Engineer: The target is a DUF4873 domain-containing protein from an Acidimicrobiia bacterium, possibly just one domain of it: MSYQGYVRVIGEGGNILDVVEASLGAIDHPGHRWGGTMIVWSGGALDGKTMMVDLEVPGSFRAPALILPGPVSGKQRQVSVLGSGDSPFGS

The starting antibody Fv, numbered sequentially along each chain, is: VH: EVQLVQSGAEVKKPGESLNISCKASGYSFTDYFIAWVRQLPGKGLEWMGIIDPDDSDIRYSPSFQGQVTISADKSISTAYLQWRSLKASDSAVYYCARPEMPLTDKVLWGRGTLVTVSS VL: QSVLTQPPSVSGAPGQRVTISCAGSSSNIDLLVRLYWYQQLPGTAPKLLIYGYNNRPSGVPDRFSGSKSGTSASLAITGLQAEDEADYYCQSLVDFGGIRLVFGTGTKVTVL

Structure prediction before any mutation:
């Protein structure tokens, strides 16, 4: 199961922090069954941050995830996603 | 003092060329996009095009493709909007803006440049 | 071509609530997720009121709020005041299929 598309990134207190393009799927990681990458624009709330967020895939529930900063390319940064609990895409 | 400073009002005749400018200050010019927006008298806001000043990559709105030229000179932190031959229908206010690609409140607008084209 | 449609005008008495809708006539839902609202007073540049569908910049009064329902977004003004008489625009920032800005058609708010 995989998801390619936009996600809403939700912060503490329920605020939308950003809307970003994500590639999510099953991963082989201790304690995390799903994850992937997001591409974020520089200068936003997610840029250069390690943090817990909720990810909202359109039409699905908000799922907790840890995000970790990755490499910069131009005005964008790759961000790693380690999801918690059930995947919010495909059952 | 993060701002976009636009060149002054212009009074022109049809067929004349025009170059108006948008100078950025207080931030790293090449880190952000610059967009141009037209507002005809009594009308709404219309997107004309957007430029990445770092590599001069440009996307025009289809309505403005071939009608204007957008450019930037990163050595002086300035974006430009140019016409080869003005028409009376080009009379409008022209804004430059720095949109935010991430979802933030750091959008900037210039004050606008009034362009009047009349015989 | 993507268009964001707004009512041409809305009006209310001082203290009332007015709402301004922003809807895509041929949109998909993604046009409304990276959305901005602007106020434009006569003879001035647009001023940011809301970014995202519900985030308010510092210095914008809390009587301005944004929301989204299905394929439509809304700006609400509660406690309407004379200085709220202005033009209001929604704007989407789109980066799929190339970066572009899509402005709403604009709404004139009149305070009675």
């Amino acid at each position: 199961m995989s998801y390619q598309g936009y996600v809403r990134v939700i912060g503490e207190g329920g605020n939308i922090l950003d809307v970003v393009e994500a590639s999510l799927g099953a991963i082989d990681h201790p304690g995390h069954r799903w994850g992937g990458t997001m591409i974020v624009w520089s200068g936003g709330a997610l840029d250069g941050k390690t943090m817990m967020v909720d990810l909202e895939v359109p039409g699905s529930f908000r799922a907790p995830a840890l995000i970790l900063p990755g490499p910069v390319s131009g005005k964008q940064r790759q961000v790693s996603v380690l999801g918690s609990g059930d995947s919010p895409f495909g059952s | 003092e993060v701002q976009l400073v636009q060149s002054g009002a212009e009074v022109k005749k049809p067929g004349e060329s025009l170059n108006i400018s948008c100078k950025a200050s207080g931030y790293s010019f090449t880190d952000y996009f610059i967009a141009w927006v037209r507002q005809l008298p009594g009308k709404g806001l219309e997107w004309m095009g957007i430029i990445d000043p770092d590599d001069s990559d440009i996307r025009y709105s289809p309505s403005f493709q071939g009608q204007v030229t957008i450019s930037a000179d990163k050595s002086i932190s300035t974006a430009y909007l140019q016409w080869r031959s003005l028409k009376a229908s080009d009379s409008a206010v022209y804004y430059c803006a720095r949109p935010e690609m991430p979802l933030t409140d750091k959008v900037l607008w210039g004050r606008g440049t009034l362009v009047t084209v009349s015989s | 071509q993507s268009v964001l449609t707004q009512p041409p005008s809305v009006s209310g008495a001082p203290g009332q609530r007015v709402t301004i809708s922003c809807a895509g006539s041929s949109s998909n839902i993604d046009l409304l997720v990276r959305l901005y609202w602007y106020q434009q007073l006569p003879g001035t540049a647009p001023k940011l009121l809301i970014y995202g569908y519900n985030n308010r910049p510092s210095g914008v009064p809390d009587r301005f709020s944004g929301s989204k329902s299905g394929t439509s977004a809304s700006l609400a003004i509660t406690g309407l005041q004379a200085e709220d008489e202005a033009d209001y625009y929604c704007q989407s920032l789109v980066d799929f299929g190339g970066i572009r800005l899509v402005f709403g058609t604009g709404t004139k708010v009149t305070v009675l």

Where does it sit?

Analyst: Across several target strands and neighboring loops. VL meets the target's Y6, I16, V19 and W41, while VH meets D18, W41, G44 and K75. Every structure here is computed rather than measured, and each change in binding reflects how a prediction rates that mutant's interface.

Engineer: Take VH L103→I, in CDR-H3. The leucine rests on target D18 and hydrogen-bonds to it through its backbone.

Analyst: That is computed to be unfavorable, so leucine stays. Isoleucine keeps both interactions and even reaches target V19, so the contacts don't explain the result. Branching next to the backbone may suit this loop less well.

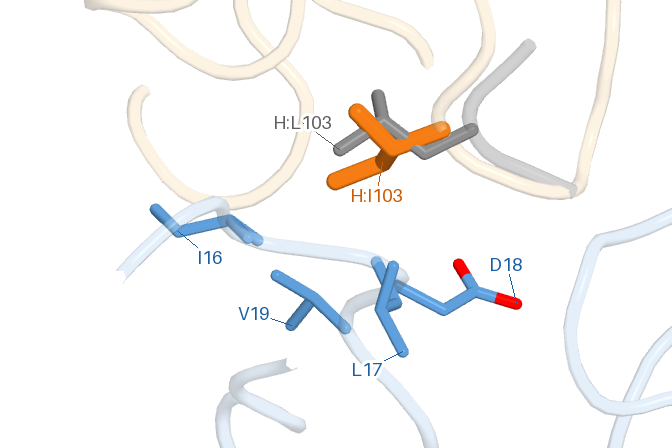
VH L103→I beside target D18 and V19, with the old side chain gray, the new one orange and target residues blue. In every panel, a dashed line is a polar contact in that particular model; only those that persist from model to model count as bonds in the text.

Engineer: What about VL D30→R/F96→H? These CDR-L1 and CDR-L3 residues both lie against target Y6.

Analyst: The pair is computed to be favorable and becomes the best design so far. R30 keeps the Y6 contact and forms a salt bridge with target E21, while H96 only grazes both. A positive charge probably suits that acidic neighbor, though this mutant doesn't separate the edits.

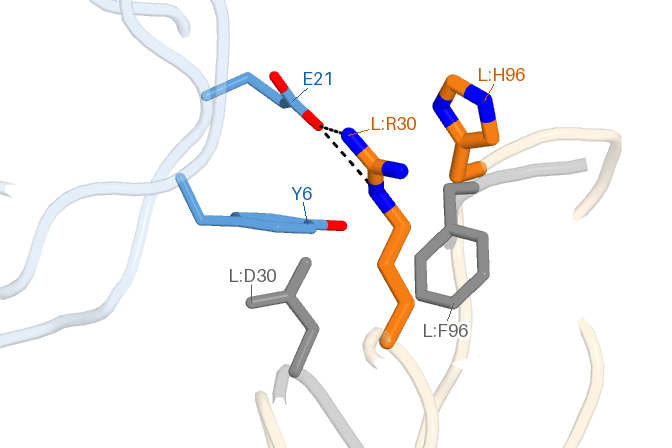
VL D30→R/F96→H with target Y6 and E21.

Engineer: And VH P102→E/L103→V with VL Y53→R? P102 sits against target W41 and G44, L103 against D18, and Y53, in CDR-L2, against I16.

Analyst: The computed effect is strongly unfavorable, and the edits are dropped. The mutant has no reliable predicted placement, so there are no new contacts to read and no single edit to blame.

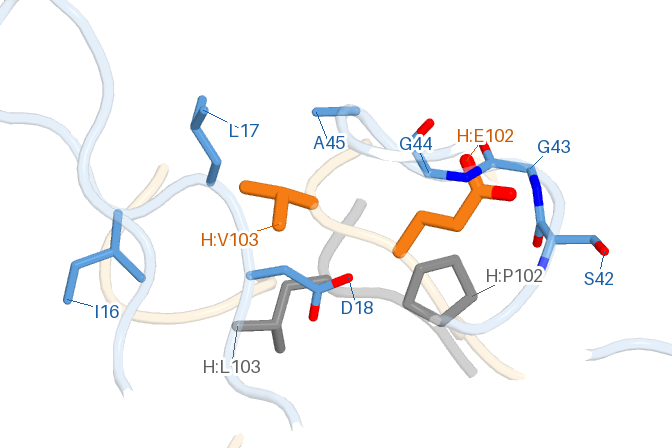
VH P102→E/L103→V, overlaid on the earlier design's pose, near target D18 and G44.

Engineer: How does VH E100→Y with VL V33→M/N55→Q fare? E100, in CDR-H3, has no consistent target contact. V33, in CDR-L1, touches target Y6 and V19, and N55, in CDR-L2, hydrogen-bonds to the I16 backbone.

Analyst: Together they are computed to be favorable, and all three carry forward. Y100 hydrogen-bonds to the backbone of target G43, M33 extends to R8 and P58, and Q55 keeps its bond while also leaning on I16. Nearby, VL R34 gains packing against Y6 and V19. The longer or bulkier side chains plausibly fill the interface better, but they share the credit.

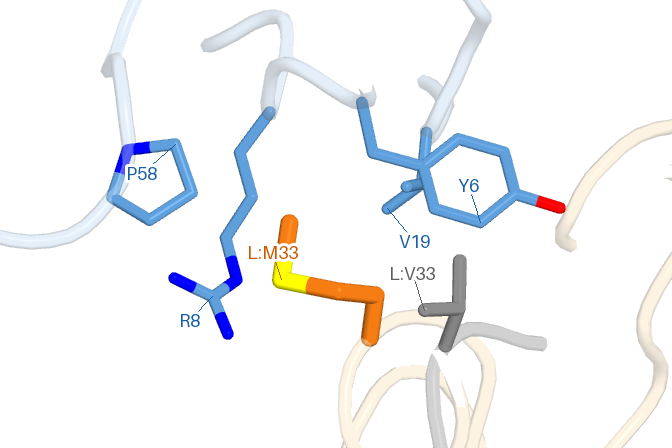
VL V33→M among target Y6, R8, V19 and P58.

Engineer: What of VL G97→P, in CDR-L3? The glycine makes no lasting contact with the target.

Analyst: It is computed to be favorable and joins the best design so far. Proline makes no lasting contact either, and VL H96 loses a hydrogen bond to target E21. The contacts don't account for the gain, though proline may stiffen the loop in a useful shape.

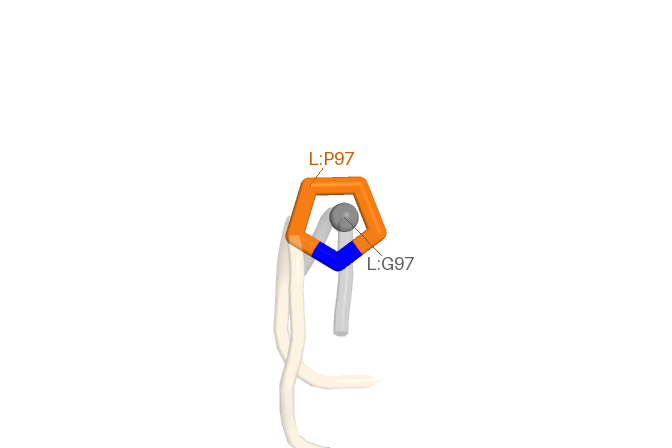
VL G97→P, with no target residue close enough to draw.

Engineer: Consider VH D31→S/P102→Y with VL Y53→L. D31, in CDR-H1, skims target K75, P102 meets W41 and G44, and Y53 now covers R8 and I16.

Analyst: This set is computed to be unfavorable and isn't kept. S31 still skims K75, and Y102 spreads along W41 through G44, but L53 hardly reaches R8 or I16. VH Y100 loses its G43 bond, and VL R34 loses Y6 and a salt bridge to target D18. The large tyrosine may displace its neighbors, or the smaller leucine may leave a gap.

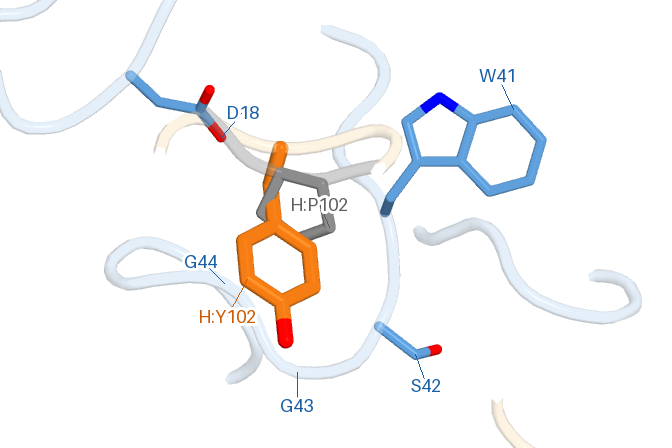
VH P102→Y beside target W41, S42, G43 and G44.

Engineer: What happens with VL R30→D/M33→V/H96→V? R30 touches target Y6 and pairs with E21, M33 spans Y6, R8, V19 and P58, and H96 lies against E21.

Analyst: By computation that is highly unfavorable, so all three residues stay as they are. D30 and V96 make only glancing contact, V33 retains just Y6, and VL R34 again loses Y6 and D18. Giving up charge pairing and packing together probably loosens this side of the interface.

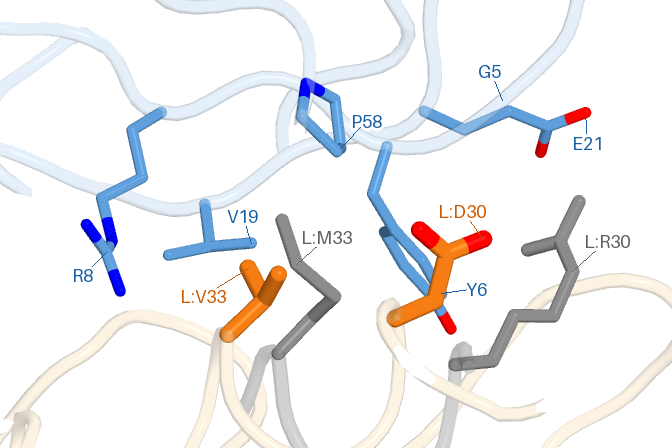
VL R30→D/M33→V near target Y6, R8, V19, E21 and P58.

Engineer: And VL R30→D alone, replacing the arginine that meets target Y6 and E21?

Analyst: Alone it is computed to be unfavorable, though less so than the triple, and R30 remains. Aspartate still touches Y6 but cannot pair with E21, and VL R34 loses the same two contacts. VL D95 also ends up near E21, so clustered negative charge may add to the cost.

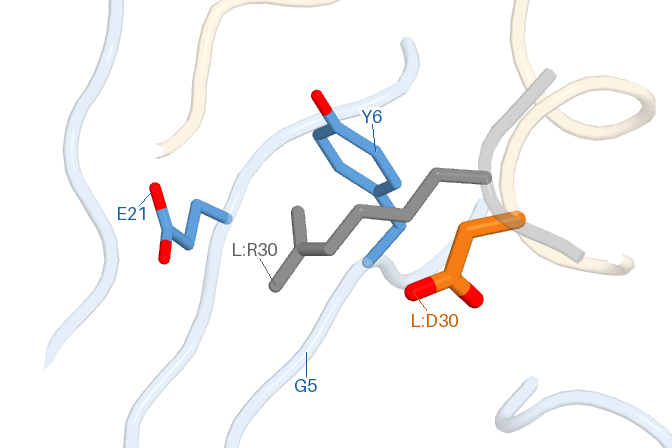
VL R30→D with target G5, Y6 and E21.

Engineer: How about VH L103→S with VL Q55→I? L103 packs against target D18 and V19, with its backbone bond to D18. Q55 touches I16 and bonds to its backbone.

Analyst: The pair is computed to be very unfavorable and is set aside. S103 keeps only V19, and I55 touches I16 without the bond, which its nonpolar side chain cannot make. VL M33 also loses R8, V19 and P58. Both hydrogen bonds may help position the binder along this stretch.

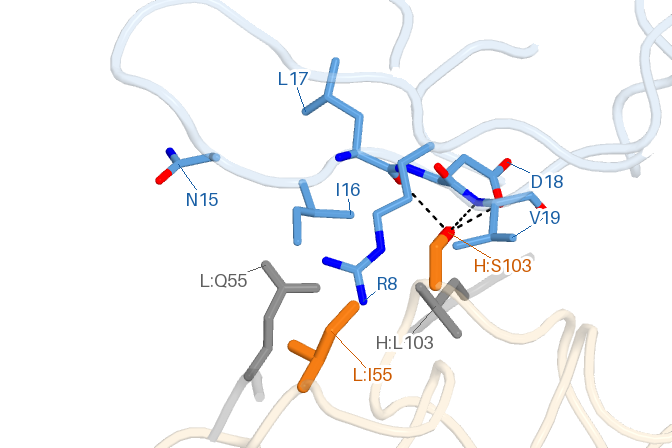
VH L103→S and VL Q55→I along target I16, L17, D18 and V19.

Engineer: What about VH Y32→T, in CDR-H1? The tyrosine only brushes target K75.

Analyst: An unfavorable change is computed, so Y32 stays. Threonine brushes K75 too, which explains little. Farther off, VL R34 loses its D18 salt bridge and its packing on Y6 and V19, so the aromatic ring may support the binder's shape indirectly.

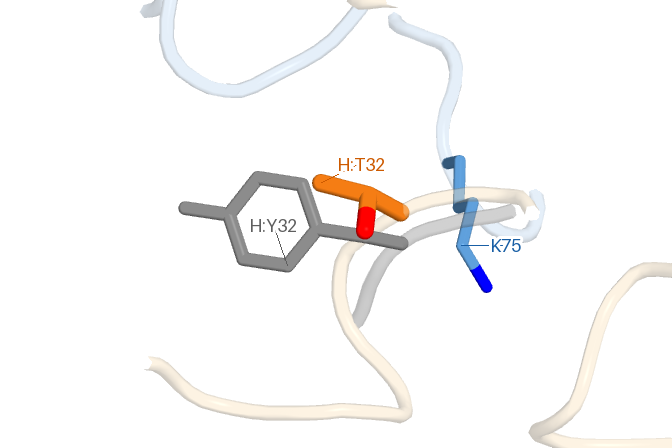
VH Y32→T near target K75.

Engineer: Suppose VL R30→T, an uncharged replacement for the arginine against target Y6 and E21.

Analyst: It is computed to be unfavorable, and arginine is retained. Threonine keeps Y6 but has no salt bridge to E21. Since neutral and acidic replacements both fall short, the likely asset is a long, positive side chain that reaches E21.

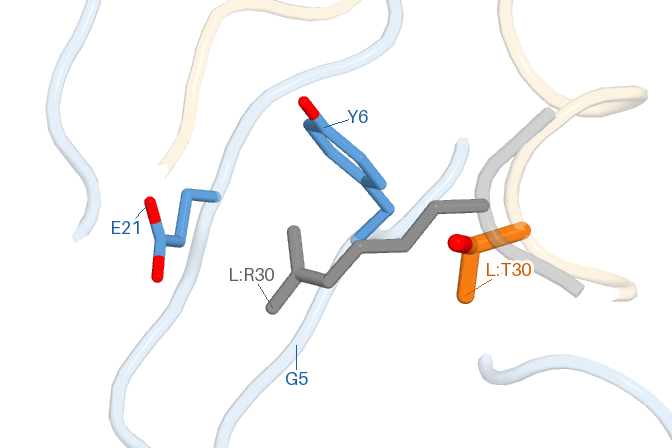
VL R30→T with target G5, Y6 and E21.

Engineer: And VH P102→G with VL H96→V? The proline lies on target W41 and G44, and the histidine on E21.

Analyst: That combination is computed to be sharply unfavorable and is discarded. G102 scarcely meets D18 and W41, and V96 has no consistent contact. VL R34 loses its D18 salt bridge, and VL D95 its backbone bond to Y6. Glycine removes packing surface and may slacken CDR-H3, but valine could contribute too.

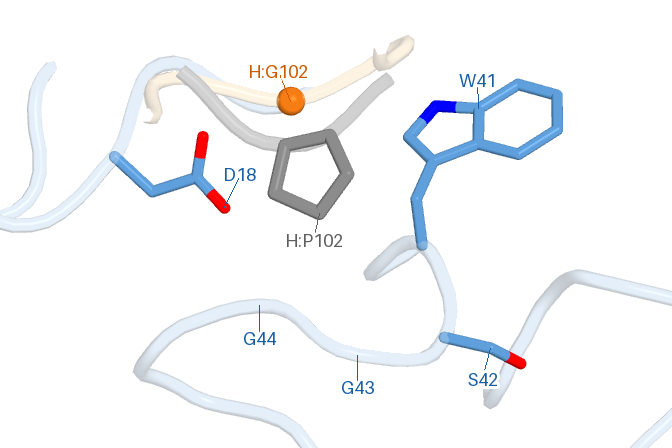
VH P102→G near target D18, W41 and G44.

Engineer: What does VH P99→F do? This CDR-H3 proline has no stable contact with the target.

Analyst: The edit is computed to be favorable and enters the best design so far. Phenylalanine has no stable contact either, but VH Y100 now packs against target G43, VH D54 against K75 and VL M33 against V7, while VH F33 leaves K75. The benefit is probably indirect, through how the loops settle.

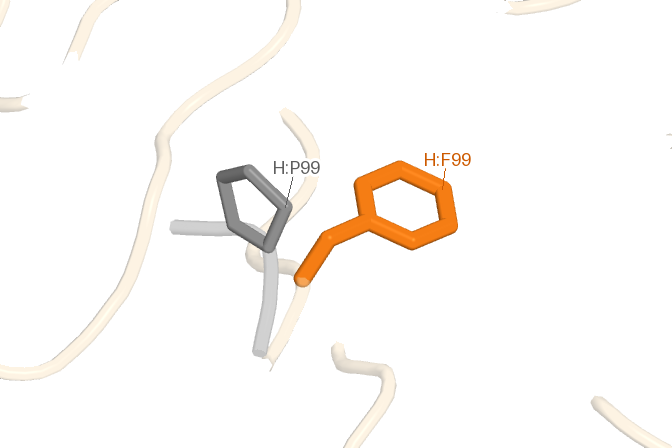
VH P99→F, with no target residue within drawing range.

Engineer: Then VH P102→N by itself, where proline meets target W41 and G44?

Analyst: The computed result is unfavorable, so proline stays. Asparagine keeps both contacts and adds a hydrogen bond to the S42 backbone. However, VH Y100 loses its packing on G43, VL M33 on V7 and VL Y53 on I16. Proline's constraint on the loop may be worth more than an extra bond.

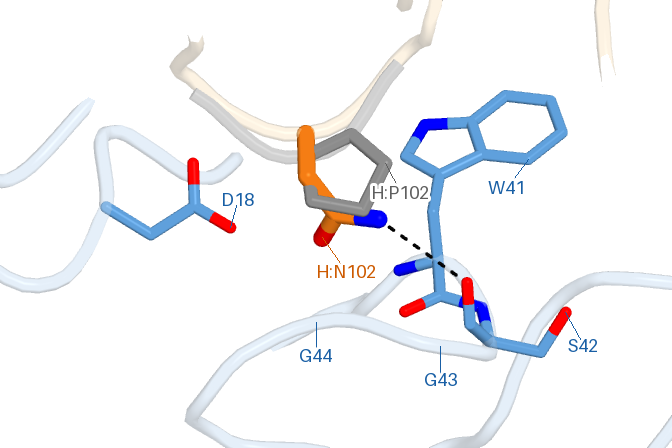
VH P102→N beside target W41, S42 and G44.

Engineer: What about VL Y53→E/D95→Q? Y53 covers target R8 and I16. D95, in CDR-L3, packs against Y6, bonds to it through the backbone, and also hydrogen-bonds to Y6 and W41.

Analyst: These are computed to be markedly unfavorable and aren't adopted. E53 gains a salt bridge with R8 but leaves I16. Q95 keeps only the packing and backbone bond, and VL R34 loses Y6, D18 and its bond to the V19 backbone. The new charge pair apparently cannot offset those losses.

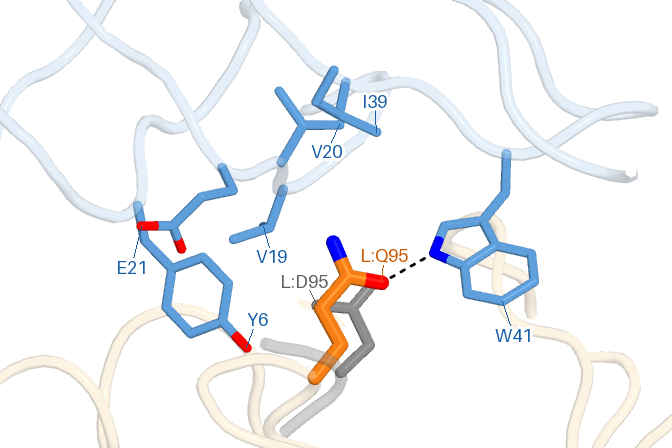
VL D95→Q near target Y6, E21 and W41.

Engineer: And VH D54→S with VL D95→R/I99→Y? D54, in CDR-H2, forms a salt bridge with target K75. D95 bonds to Y6 and W41, and I99, in CDR-L3, rests on W41.

Analyst: A large unfavorable effect is computed, so none is kept. S54 trades the salt bridge for a hydrogen bond, R95 retains only the backbone bond to Y6, and Y99 still touches W41. Aspartate at VL 95 may be well sized to accept bonds from both aromatic residues, though neither replacement occurs alone.

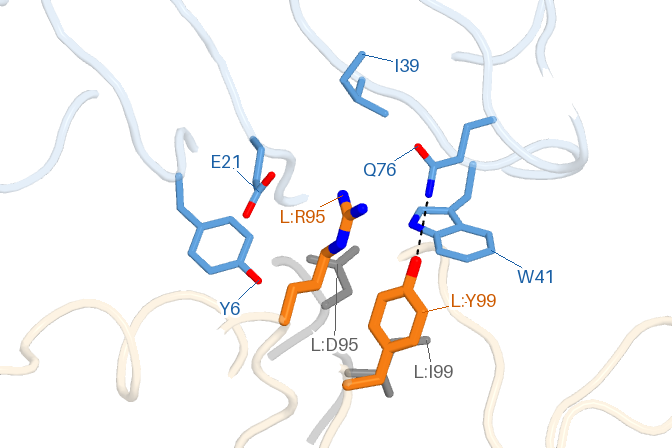
VL D95→R/I99→Y near target Y6, E21 and W41.

Engineer: Which design comes out best overall?

Analyst: The one carrying VH P99→F/E100→Y and VL D30→R/V33→M/N55→Q/F96→H/G97→P. It is computed to be far more favorable than the start, with a confidently predicted interface: VH: EVQLVQSGAEVKKPGESLNISCKASGYSFTDYFIAWVRQLPGKGLEWMGIIDPDDSDIRYSPSFQGQVTISADKSISTAYLQWRSLKASDSAVYYCARFYMPLTDKVLWGRGTLVTVSS VL: QSVLTQPPSVSGAPGQRVTISCAGSSSNIRLLMRLYWYQQLPGTAPKLLIYGYNQRPSGVPDRFSGSKSGTSASLAITGLQAEDEADYYCQSLVDHPGIRLVFGTGTKVTVL

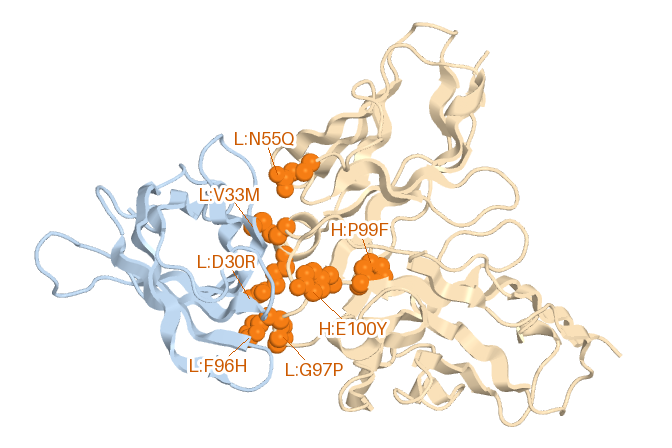
The final complex, with the target pale blue, the binder pale orange and side chains that differ from the start as orange spheres.

Engineer: So what does this target want from a binder?

Analyst: The predictions favor a long positive side chain at VL 30 for target E21, and leucine at VH 103 against D18. They favor proline at VH 102, which lines W41 alongside VH M101 and VL I99. Away from direct contact, they prefer VH Y32, VH F99 and VL P97.

Evidence from combined edits also supports VL M33 across the Y6 to V19 surface, VL Y53 and Q55 at I16, VL D95 bonding to Y6 and W41, VL H96 by E21, and VH Y100 at G43. The modelled interface further pairs VH D52 and D54 with K75, and VL R34 with D18.

The predictions argue against removing the positive charge facing E21, shrinking the main packing residues, or gaining one new contact at the expense of several neighboring ones.